The target is the 60S ribosome subunit biogenesis protein NIP7 from leotiomyceta.

Target sequence: MRPLTETEQKTVFEKLANYCTDLKSLIAPLDDGDRYVFRLNHSRVYYVRLSVANLATSVSRDALLSLGTCLGKMTKTGKFRLHITALPILSEHARHKIWVKDNGAQPFLYGSNVVKAHVGRWSEDCPEHSGVVVYSMADIPLGFGVTARSTTEARRLDPTGIVCFRQSDCGEYLRDEDTLFAG

Starting nanobody (VHH), numbered sequentially along the chain: QVQLQESGGGLVQAGGSLRLSCAASGRTFSDYTMGWFRQAPGKEREFVAAVFALTGETYNADSVKGRFTISRDNAKNTVSLQMNSLKPEDTAVYYCAALNERGSRSVEFQYWGQGTQVTVSS

Predicted structure:
């Protein structure tokens, strides 16, 4: 594992800012004096304790496949793509939220966008094209995406109107297992 | 690509019934949410009814609830709209439309038929 460059860190923070309210809290000192940091390993960005990252520096990088939460992958063009494995971090800090009814959870987990008929609740004043975390009505995180309409405009949609374009969902753990967990 | 063709429109007296049909050609009809929309002269196109691909759930606009019933037949690649207790206010061109629930990055229905005229006389 290696530290991110300034450019890489800016790119990762810009992507996280689409979804998260308080990026500084992600790297703030913990009660035990440790803190979380971002590290790159085989194009994947990890959110890991500094103490663990320092141990990984003293051991072969290839012998340590994954020691933290994978947030996503740096592309060859220098962009950053979030993966579903980031969901615990995104859901803890979510700026905007959509809660789907029971009958909307399964279609979402099978890769469908979120339609108006399946929305039980959502954040007030959410802009169009904003990062959003998708939950069940029991507050269980299901995935994340990007709003297709503002909250105000979405209220006027027909039942089939798309309110959120899916980016990632927990069903990916079953469909894409080999690519999600490879180090 | 999906091509859609409506049929079954016509002239009917108030209180009467019509059944619209929409034939789909192309691949994977069962993957599409199917809908009926209508447009009266001088008005915007409005939602009438839909049937979801994945769940099979149906939804009707309030103005037609209890009078219109949407159904689909995936074996025949058709969607139908049974229209009962017709009113003069139901006079419009009725359009069949299709939307792929997965992978769409458009908020609008992707495929549209050419429409069929329904005229309800008083």
């Amino acid at each position: 594992m290696r530290p991110l460059t300034e450019t890489e860190q800016k790119t990762v923070f810009e992507k996280l800012a689409n979804y998260c309210t308080d990026l500084k809290s992600l790297i703030a000192p913990l009660d035990d004096g440790d803190r979380y940091v971002f590290r790159l390993n085989h194009s994947r960005v990890y959110y890991v304790r500094l103490s663990v990252a320092n141990l990984a520096t003293s051991v072969s990088r290839d012998a340590l496949l994954s020691l933290g939460t994978c947030l996503g992958k740096m592309t060859k063009t220098g962009k950053f793509r979030l993966h579903i494995t980031a969901l615990p971090i995104l859901s803890e800090h979510a700026r905007h939220k959509i809660w789907v009814k029971d009958n909307g959870a399964q279609p979402f987990l099978y890769g469908s966008n979120v339609v108006k008929a399946h929305v039980g609740r959502w954040s007030e004043d959410c802009p169009e094209h904003s990062g959003v975390v998708v939950y069940s009505m029991a507050d269980i995180p299901l995935g994340f995406g990007v709003t297709a309409r503002s909250t105000t405009e979405a209220r006027r949609l027909d039942p089939t109107g798309i309110v959120c374009f899916r980016q990632s969902d927990c069903g990916e753990y079953l469909r894409d297992e080999d690519t999600l967990f490879a180090g | 690509q999906v091509q859609l063709q409506e049929s079954g429109g016509g002239l009917v007296q108030a209180g009467g019934s019509l059944r619209l049909s929409c034939a789909a050609s192309g691949r994977t009809f069962s993957d599409y949410t199917m809908g009926w929309f209508r447009q009266a002269p001088g008005k915007e196109r409005e939602f009438v009814a839909a049937v979801f691909a994945l769940t099979g759930e149906t939804y009707n606009a309030d103005s037609v609830k209890g009078r219109f019933t949407i159904s689909r037949d995936n074996a025949k690649n058709t969607v139908s709209l049974q229209m009962n207790s017709l009113k003069p206010e139901d006079t419009a061109v009725y359009y069949c439309a299709a939307l792929n629930e997965r992978g769409s990055r458009s908020v609008e229905f992707q495929y549209w038929g050419q429409g069929t005229q329904v005229t309800v006389s008083s």

All structures and outcomes here are computed predictions rather than measurements, and real binding may differ.

## Variant 1: E101Q

Glu101, in the binder's CDR3, makes a backbone-to-backbone hydrogen bond with target Asn113. With E101Q, the binder is predicted to hold the target about as firmly.

Gln101 keeps that bond, adds further backbone hydrogen bonding to Asn113 and rests against target Val115. These contacts bring no clear benefit here, and the starting design remains the running best.

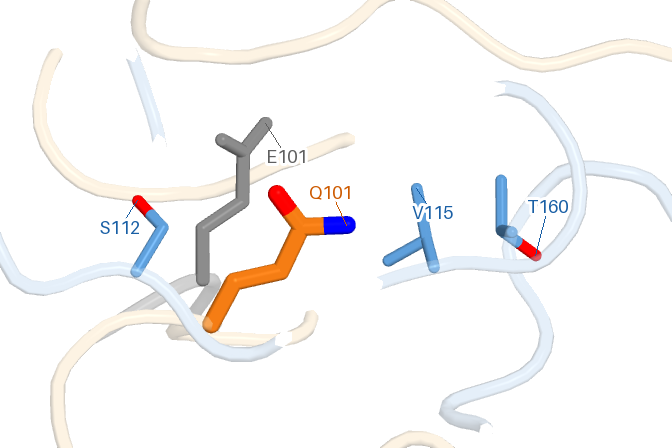
E101Q beside target Ser112, Val115 and Thr160, with the old side chain gray, the new one orange and target residues blue. In every panel, a dashed line is a polar contact in that particular model; the text goes by what most predictions agree on, which may be fewer bonds.

## Variant 2: L54H and R105E

Leu54 in CDR2 lies against target Pro107. Arg105 in CDR3 leans on target Phe165 and hydrogen bonds to the backbone of target Arg166. The pair of mutations is predicted to be unfavorable for binding.

His54 only grazes target Ser112, and Glu105 has no lasting contact. Losing a nonpolar partner for the proline could be the cause, as could the charge reversal. Neither mutation is kept.

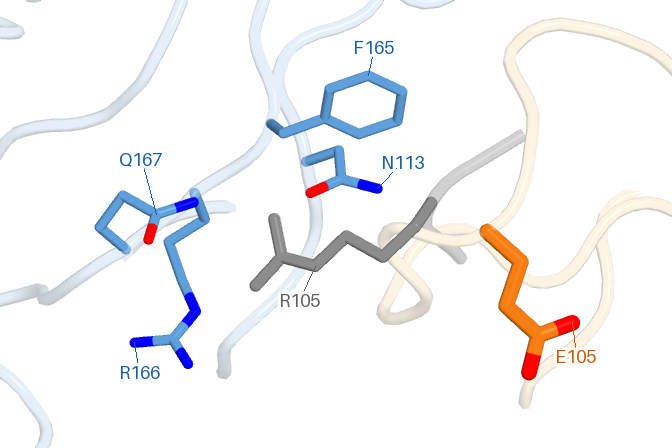
R105E with target Asn113, Phe165, Arg166 and Gln167.

## Variant 3: F52W

Phe52 in CDR2 sits among target Val115, Ala117, His118 and Thr160. The computed outcome of F52W is a strongly destabilized complex.

The binder can no longer be placed reliably on the target. The larger indole ring probably does not fit this space, and Phe52 stays.

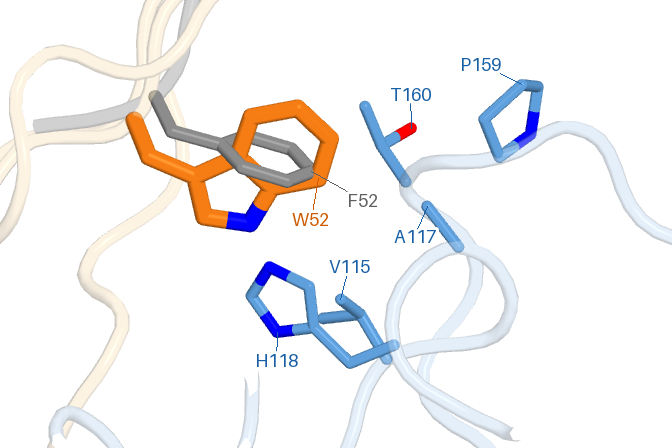
F52W with target Val115, Ala117, His118, Pro159 and Thr160.

## Variant 4: S104N and F109L

In CDR3, Ser104 makes a backbone hydrogen bond to target Asn113, and Phe109 touches target Thr160. On this prediction, S104N with F109L would make binding stronger.

Neither new residue keeps a steady contact. Instead, binder Leu99 meets Thr160 and binder Gly103 takes over the bond to Asn113, while binder Arg105 and Val107 lose their contacts with target Arg166 and Arg149. The loop may settle better as a whole, though neither mutation can be credited alone. Both enter the running best.

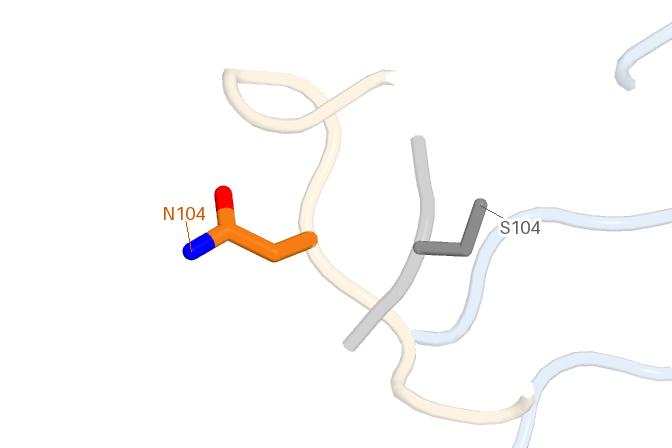
S104N, with the old binder laid onto the new pose and no target residue near enough to draw.

## Variant 5: G103D

Gly103 in CDR3 now bonds through its backbone to target Asn113. With G103D, the binder is expected to hold the target less firmly.

Asp103 keeps the bond, and binder Leu99 and Val107 even gain packing, so the contacts do not explain the loss. Aspartate may restrict the loop or add a poorly accommodated charge. Gly103 stays.

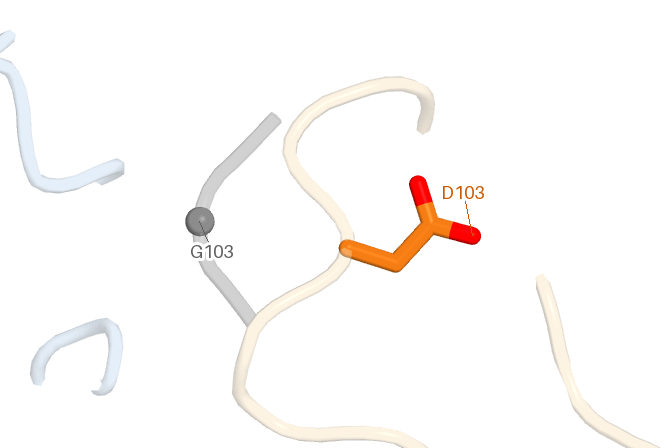
G103D, with the old binder laid onto the new pose and no target residue within drawing range.

## Variant 6: E57S and N104A

Glu57 in CDR2 hydrogen bonds to target Asn103 and His118, while Asn104 in CDR3 has no regular partner. Together, the mutations are predicted to be highly unfavorable for binding.

No reliable binding arrangement emerges, and both are dropped. Serine is probably too short to replace the glutamate's bonds, although an effect of Ala104 on the loop cannot be excluded.

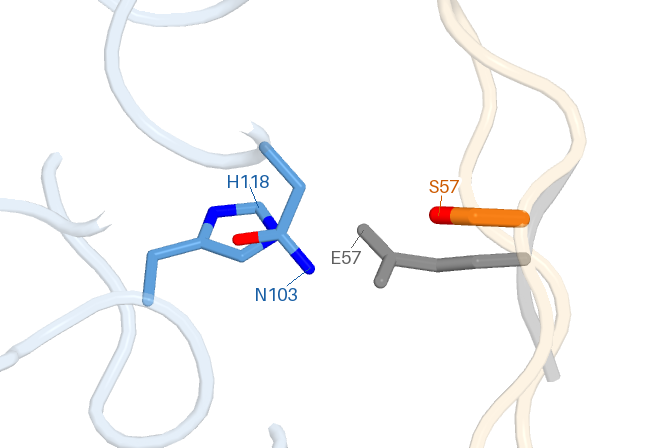
E57S with target Asn103 and His118.

## Variant 7: T33F and E57K

Thr33 in CDR1 just brushes target Thr160, and binder Glu57 bridges target Asn103 and His118. The modelled outcome of T33F with E57K is a much less stable complex.

The binder's placement is again uncertain, and the running best stands. Lysine cannot accept hydrogen bonds as glutamate does. Both variants that replace Glu57 fare badly, which suggests it matters, but the bulky Phe33 could also interfere.

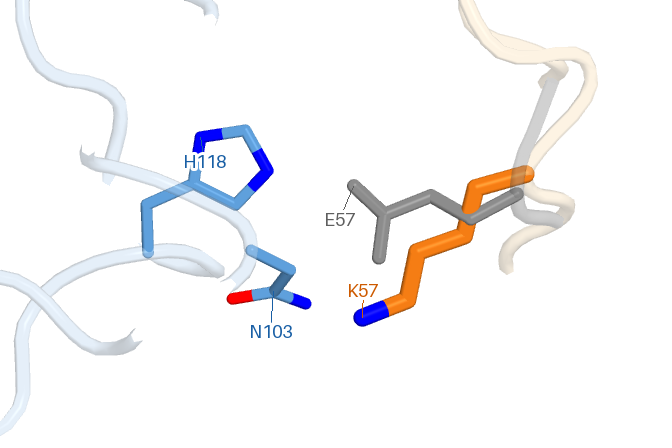
E57K with target Asn103 and His118, the variant laid onto the earlier design's pose.

## Variant 8: L54F and G103D

In the running best, Leu54 contacts target Pro107 and Tyr110, and the Gly103 backbone bonds to target Asn113. On this prediction, L54F with G103D would make binding weaker.

Phe54 keeps both contacts and reaches target Gln106, but Asp103 loses its bond and binder Leu99 leaves target Thr160. G103D is unfavorable alone and may account for the result. Neither mutation is carried forward.

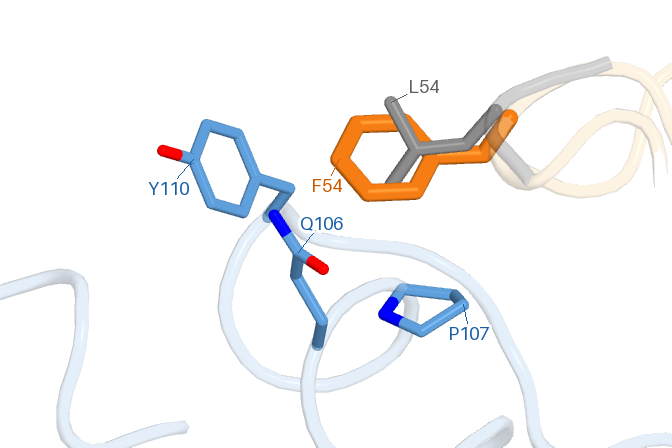
L54F with target Gln106, Pro107 and Tyr110.

## Variant 9: G103S and R105Y

Binder Gly103 bonds to target Asn113, and binder Arg105 rests on target Phe165. With G103S and R105Y, the binder is predicted to hold the target about as firmly.

Ser103 touches and hydrogen bonds to target Arg166, while Tyr105 hardly reaches Phe165. Binder Glu108 picks up Phe165 and a salt bridge to target Arg149. Gains and losses may cancel, and the running best is unchanged.

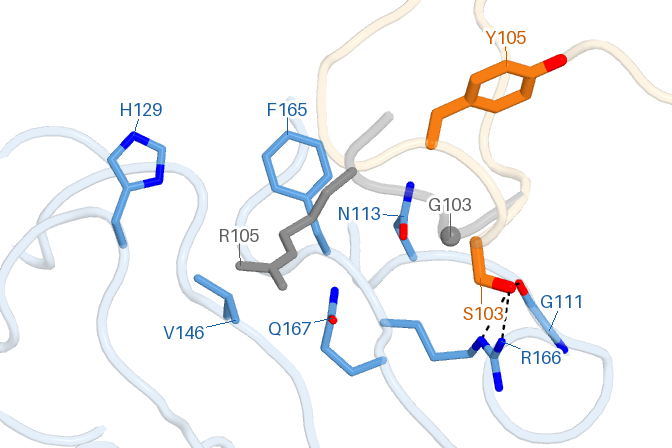
G103S and R105Y with target Gly111, Asn113, His129, Val146, Phe165, Arg166 and Gln167.

## Variant 10: V107A

Val107 in CDR3 has no persistent target contact in the running best. V107A is predicted to be neutral for binding.

Ala107 has none either, so trimming this side chain probably removes little from the interface. The variant is not adopted.

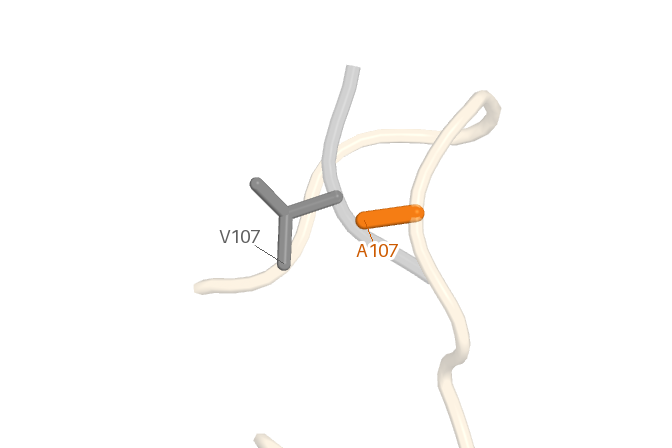
V107A, with no target residue close enough to draw.

## Variant 11: E101Q

Binder Glu101 still pairs its backbone with that of target Asn113, now in a loop carrying Asn104 and Leu109. The computed outcome of E101Q is a more stable complex.

Gln101 keeps the pairing, meets target Val115 and hydrogen bonds to the backbone of target Thr160. That bond is absent in variant 1, so the altered loop may position the amide better. Elsewhere, binder Glu108 forms a salt bridge with target Arg149, binder Gly103 releases Asn113, and binder Arg105 nears the similarly charged target Arg81. E101Q joins the running best.

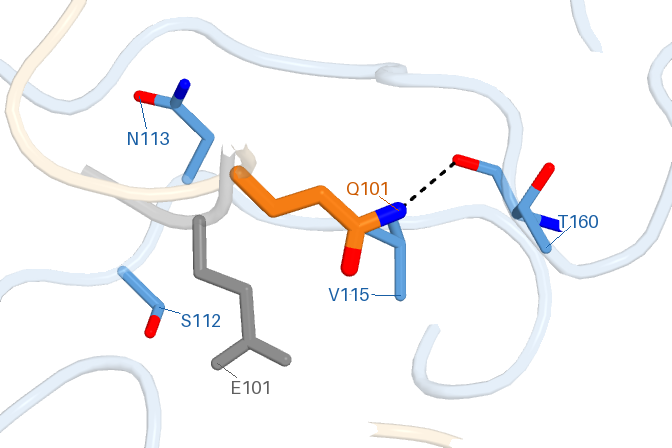
E101Q with target Ser112, Asn113, Val115 and Thr160.

## Variant 12: F52L and V107A

Binder Phe52 contacts target Val115, His118 and Thr160, while binder Val107 skims target Phe165. On this prediction, F52L with V107A would make binding stronger.

Leu52 touches only His118, and Ala107 has no steady partner. However, binder Thr33 settles on Thr160, and binder Gln101 and Gly103 gain backbone bonds to target Ser112 and Asn113. The like-charge pairing with Arg81 disappears, along with the Arg149 salt bridge and a Gly103 bond to target Gly111.

The smaller leucine may let neighboring loops seat better. V107A alone is neutral in an earlier background, which points toward F52L without isolating it. Both are carried forward.

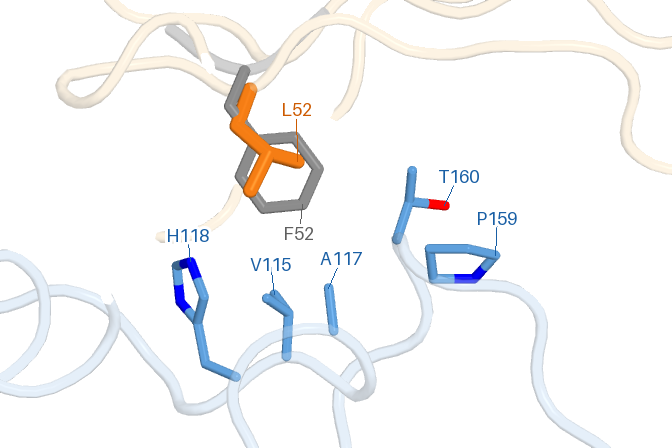
F52L with target Val115, Ala117, His118, Pro159 and Thr160.

## Variant 13: L54F and G103D

Binder Leu54 lies on target Pro107, and binder Gly103 again bonds to target Asn113. With L54F and G103D, the binder is expected to hold the target less firmly.

Phe54 stays on Pro107, and Asp103 trades its bond for a salt bridge with target Arg166. Binder Arg105 loses target His129 and Thr147. Every variant containing Asp103 falls behind, suggesting that aspartate suits this loop poorly even with a charged partner. The pair is dropped.

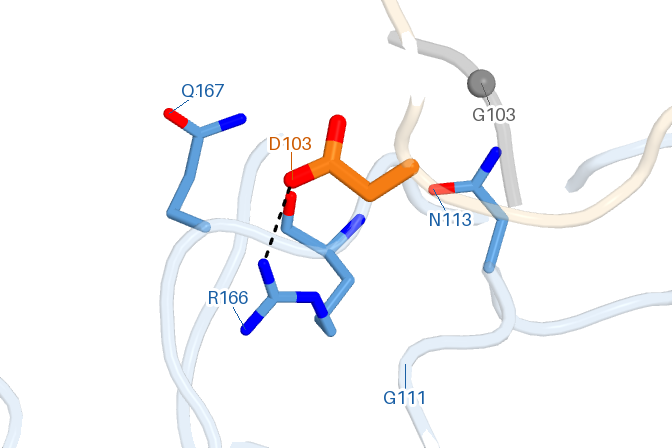
G103D with target Gly111, Asn113, Arg166 and Gln167, the old binder laid onto the new pose.

## Variant 14: R105P

Binder Arg105 now forms a salt bridge with target Glu128, hydrogen bonds to target His129 and the Thr147 backbone, and lies against His129 and target Phe165. R105P is predicted to be neutral for binding.

Pro105 retains only Phe165. The arginine's polar contacts may be worth little in competition with water, or proline may compensate by stiffening the loop. Arg105 stays.

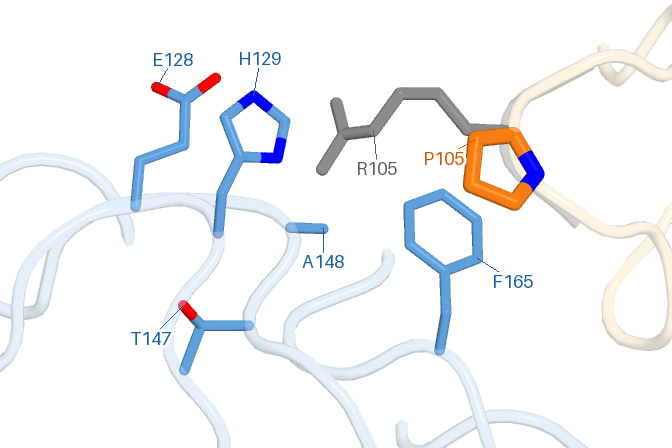
R105P with target Glu128, His129, Thr147, Ala148 and Phe165.

## Variant 15: L54I

Leu54 in CDR2 rests against target Pro107. The modelled outcome of L54I is a complex of essentially unchanged stability.

Ile54 makes the same contact, so either aliphatic shape seems to suit the proline ring. The running best keeps Leu54.

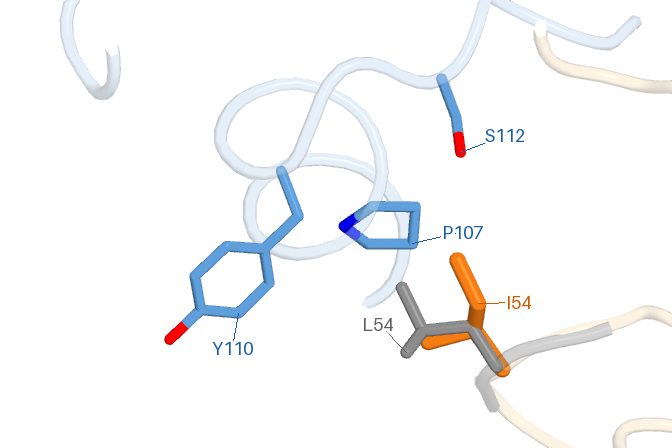
L54I with target Pro107, Tyr110 and Ser112.

## Variant 16: Y59D and L99I

Tyr59 in CDR2 spans target Ala117 and Pro159, and Leu99 in CDR3 touches target Thr160. On this prediction, Y59D with L99I would make binding much weaker.

Ile99 retains Thr160, but Asp59 reaches only Pro159, and binder Arg105 loses target His129 and Thr147. Replacing an aromatic ring with a short carboxylate on a nonpolar patch is the likelier cause, though the mutations are not tested separately. Neither is kept.

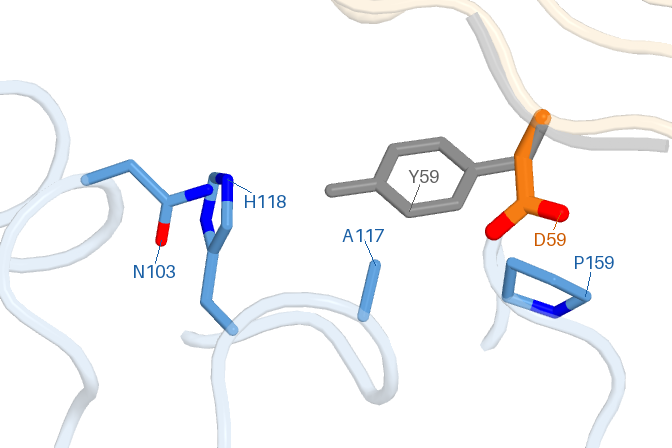
Y59D with target Asn103, Ala117, His118 and Pro159.

## The resulting design

The best design overall is variant 12, carrying F52L, E101Q, S104N, V107A and F109L. It is predicted to bind far better than the starting nanobody, with a confidently modelled interface.

Final sequence: QVQLQESGGGLVQAGGSLRLSCAASGRTFSDYTMGWFRQAPGKEREFVAAVLALTGETYNADSVKGRFTISRDNAKNTVSLQMNSLKPEDTAVYYCAALNQRGNRSAELQYWGQGTQVTVSS

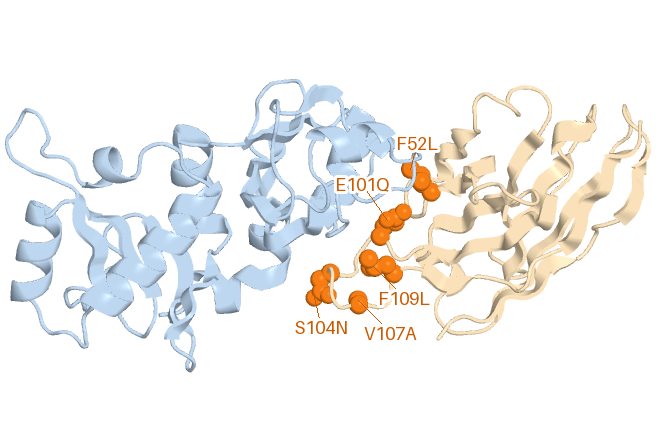
The whole final complex, with the target pale blue, the binder pale orange and side chains that differ from the start as orange spheres.

## What the target wants from a binder

The predictions favor close packing over target Asp158, Pro159 and Thr160, supplied by binder Thr33, Tyr59, Leu99 and the framework residues Phe37 and Phe47. In CDR2 they favor a moderately sized hydrophobic residue at 52 against target His118, and leucine or isoleucine at 54 against target Pro107. Glu57, bonded to target Asn103 and His118, and the aromatic Tyr59 both look worth preserving, although that evidence comes from paired mutations.

In CDR3, the predictions favor hydrogen bonds from binder residues 101 to 103 to target Tyr110, Ser112 and Asn113, largely involving backbone atoms. Glutamine helps at 101 once Asn104 and Leu109 are present, and position 103 appears to prefer a small, uncharged residue. Binder positions 105 and 107 are more tolerant, despite the extensive contacts of Arg105.

The predictions argue against tryptophan at binder position 52 and aspartate at 103 and, less directly, against replacing Glu57 or putting a short acidic side chain at 59. They favor side chains that fit the surrounding loops over those that simply add contacts.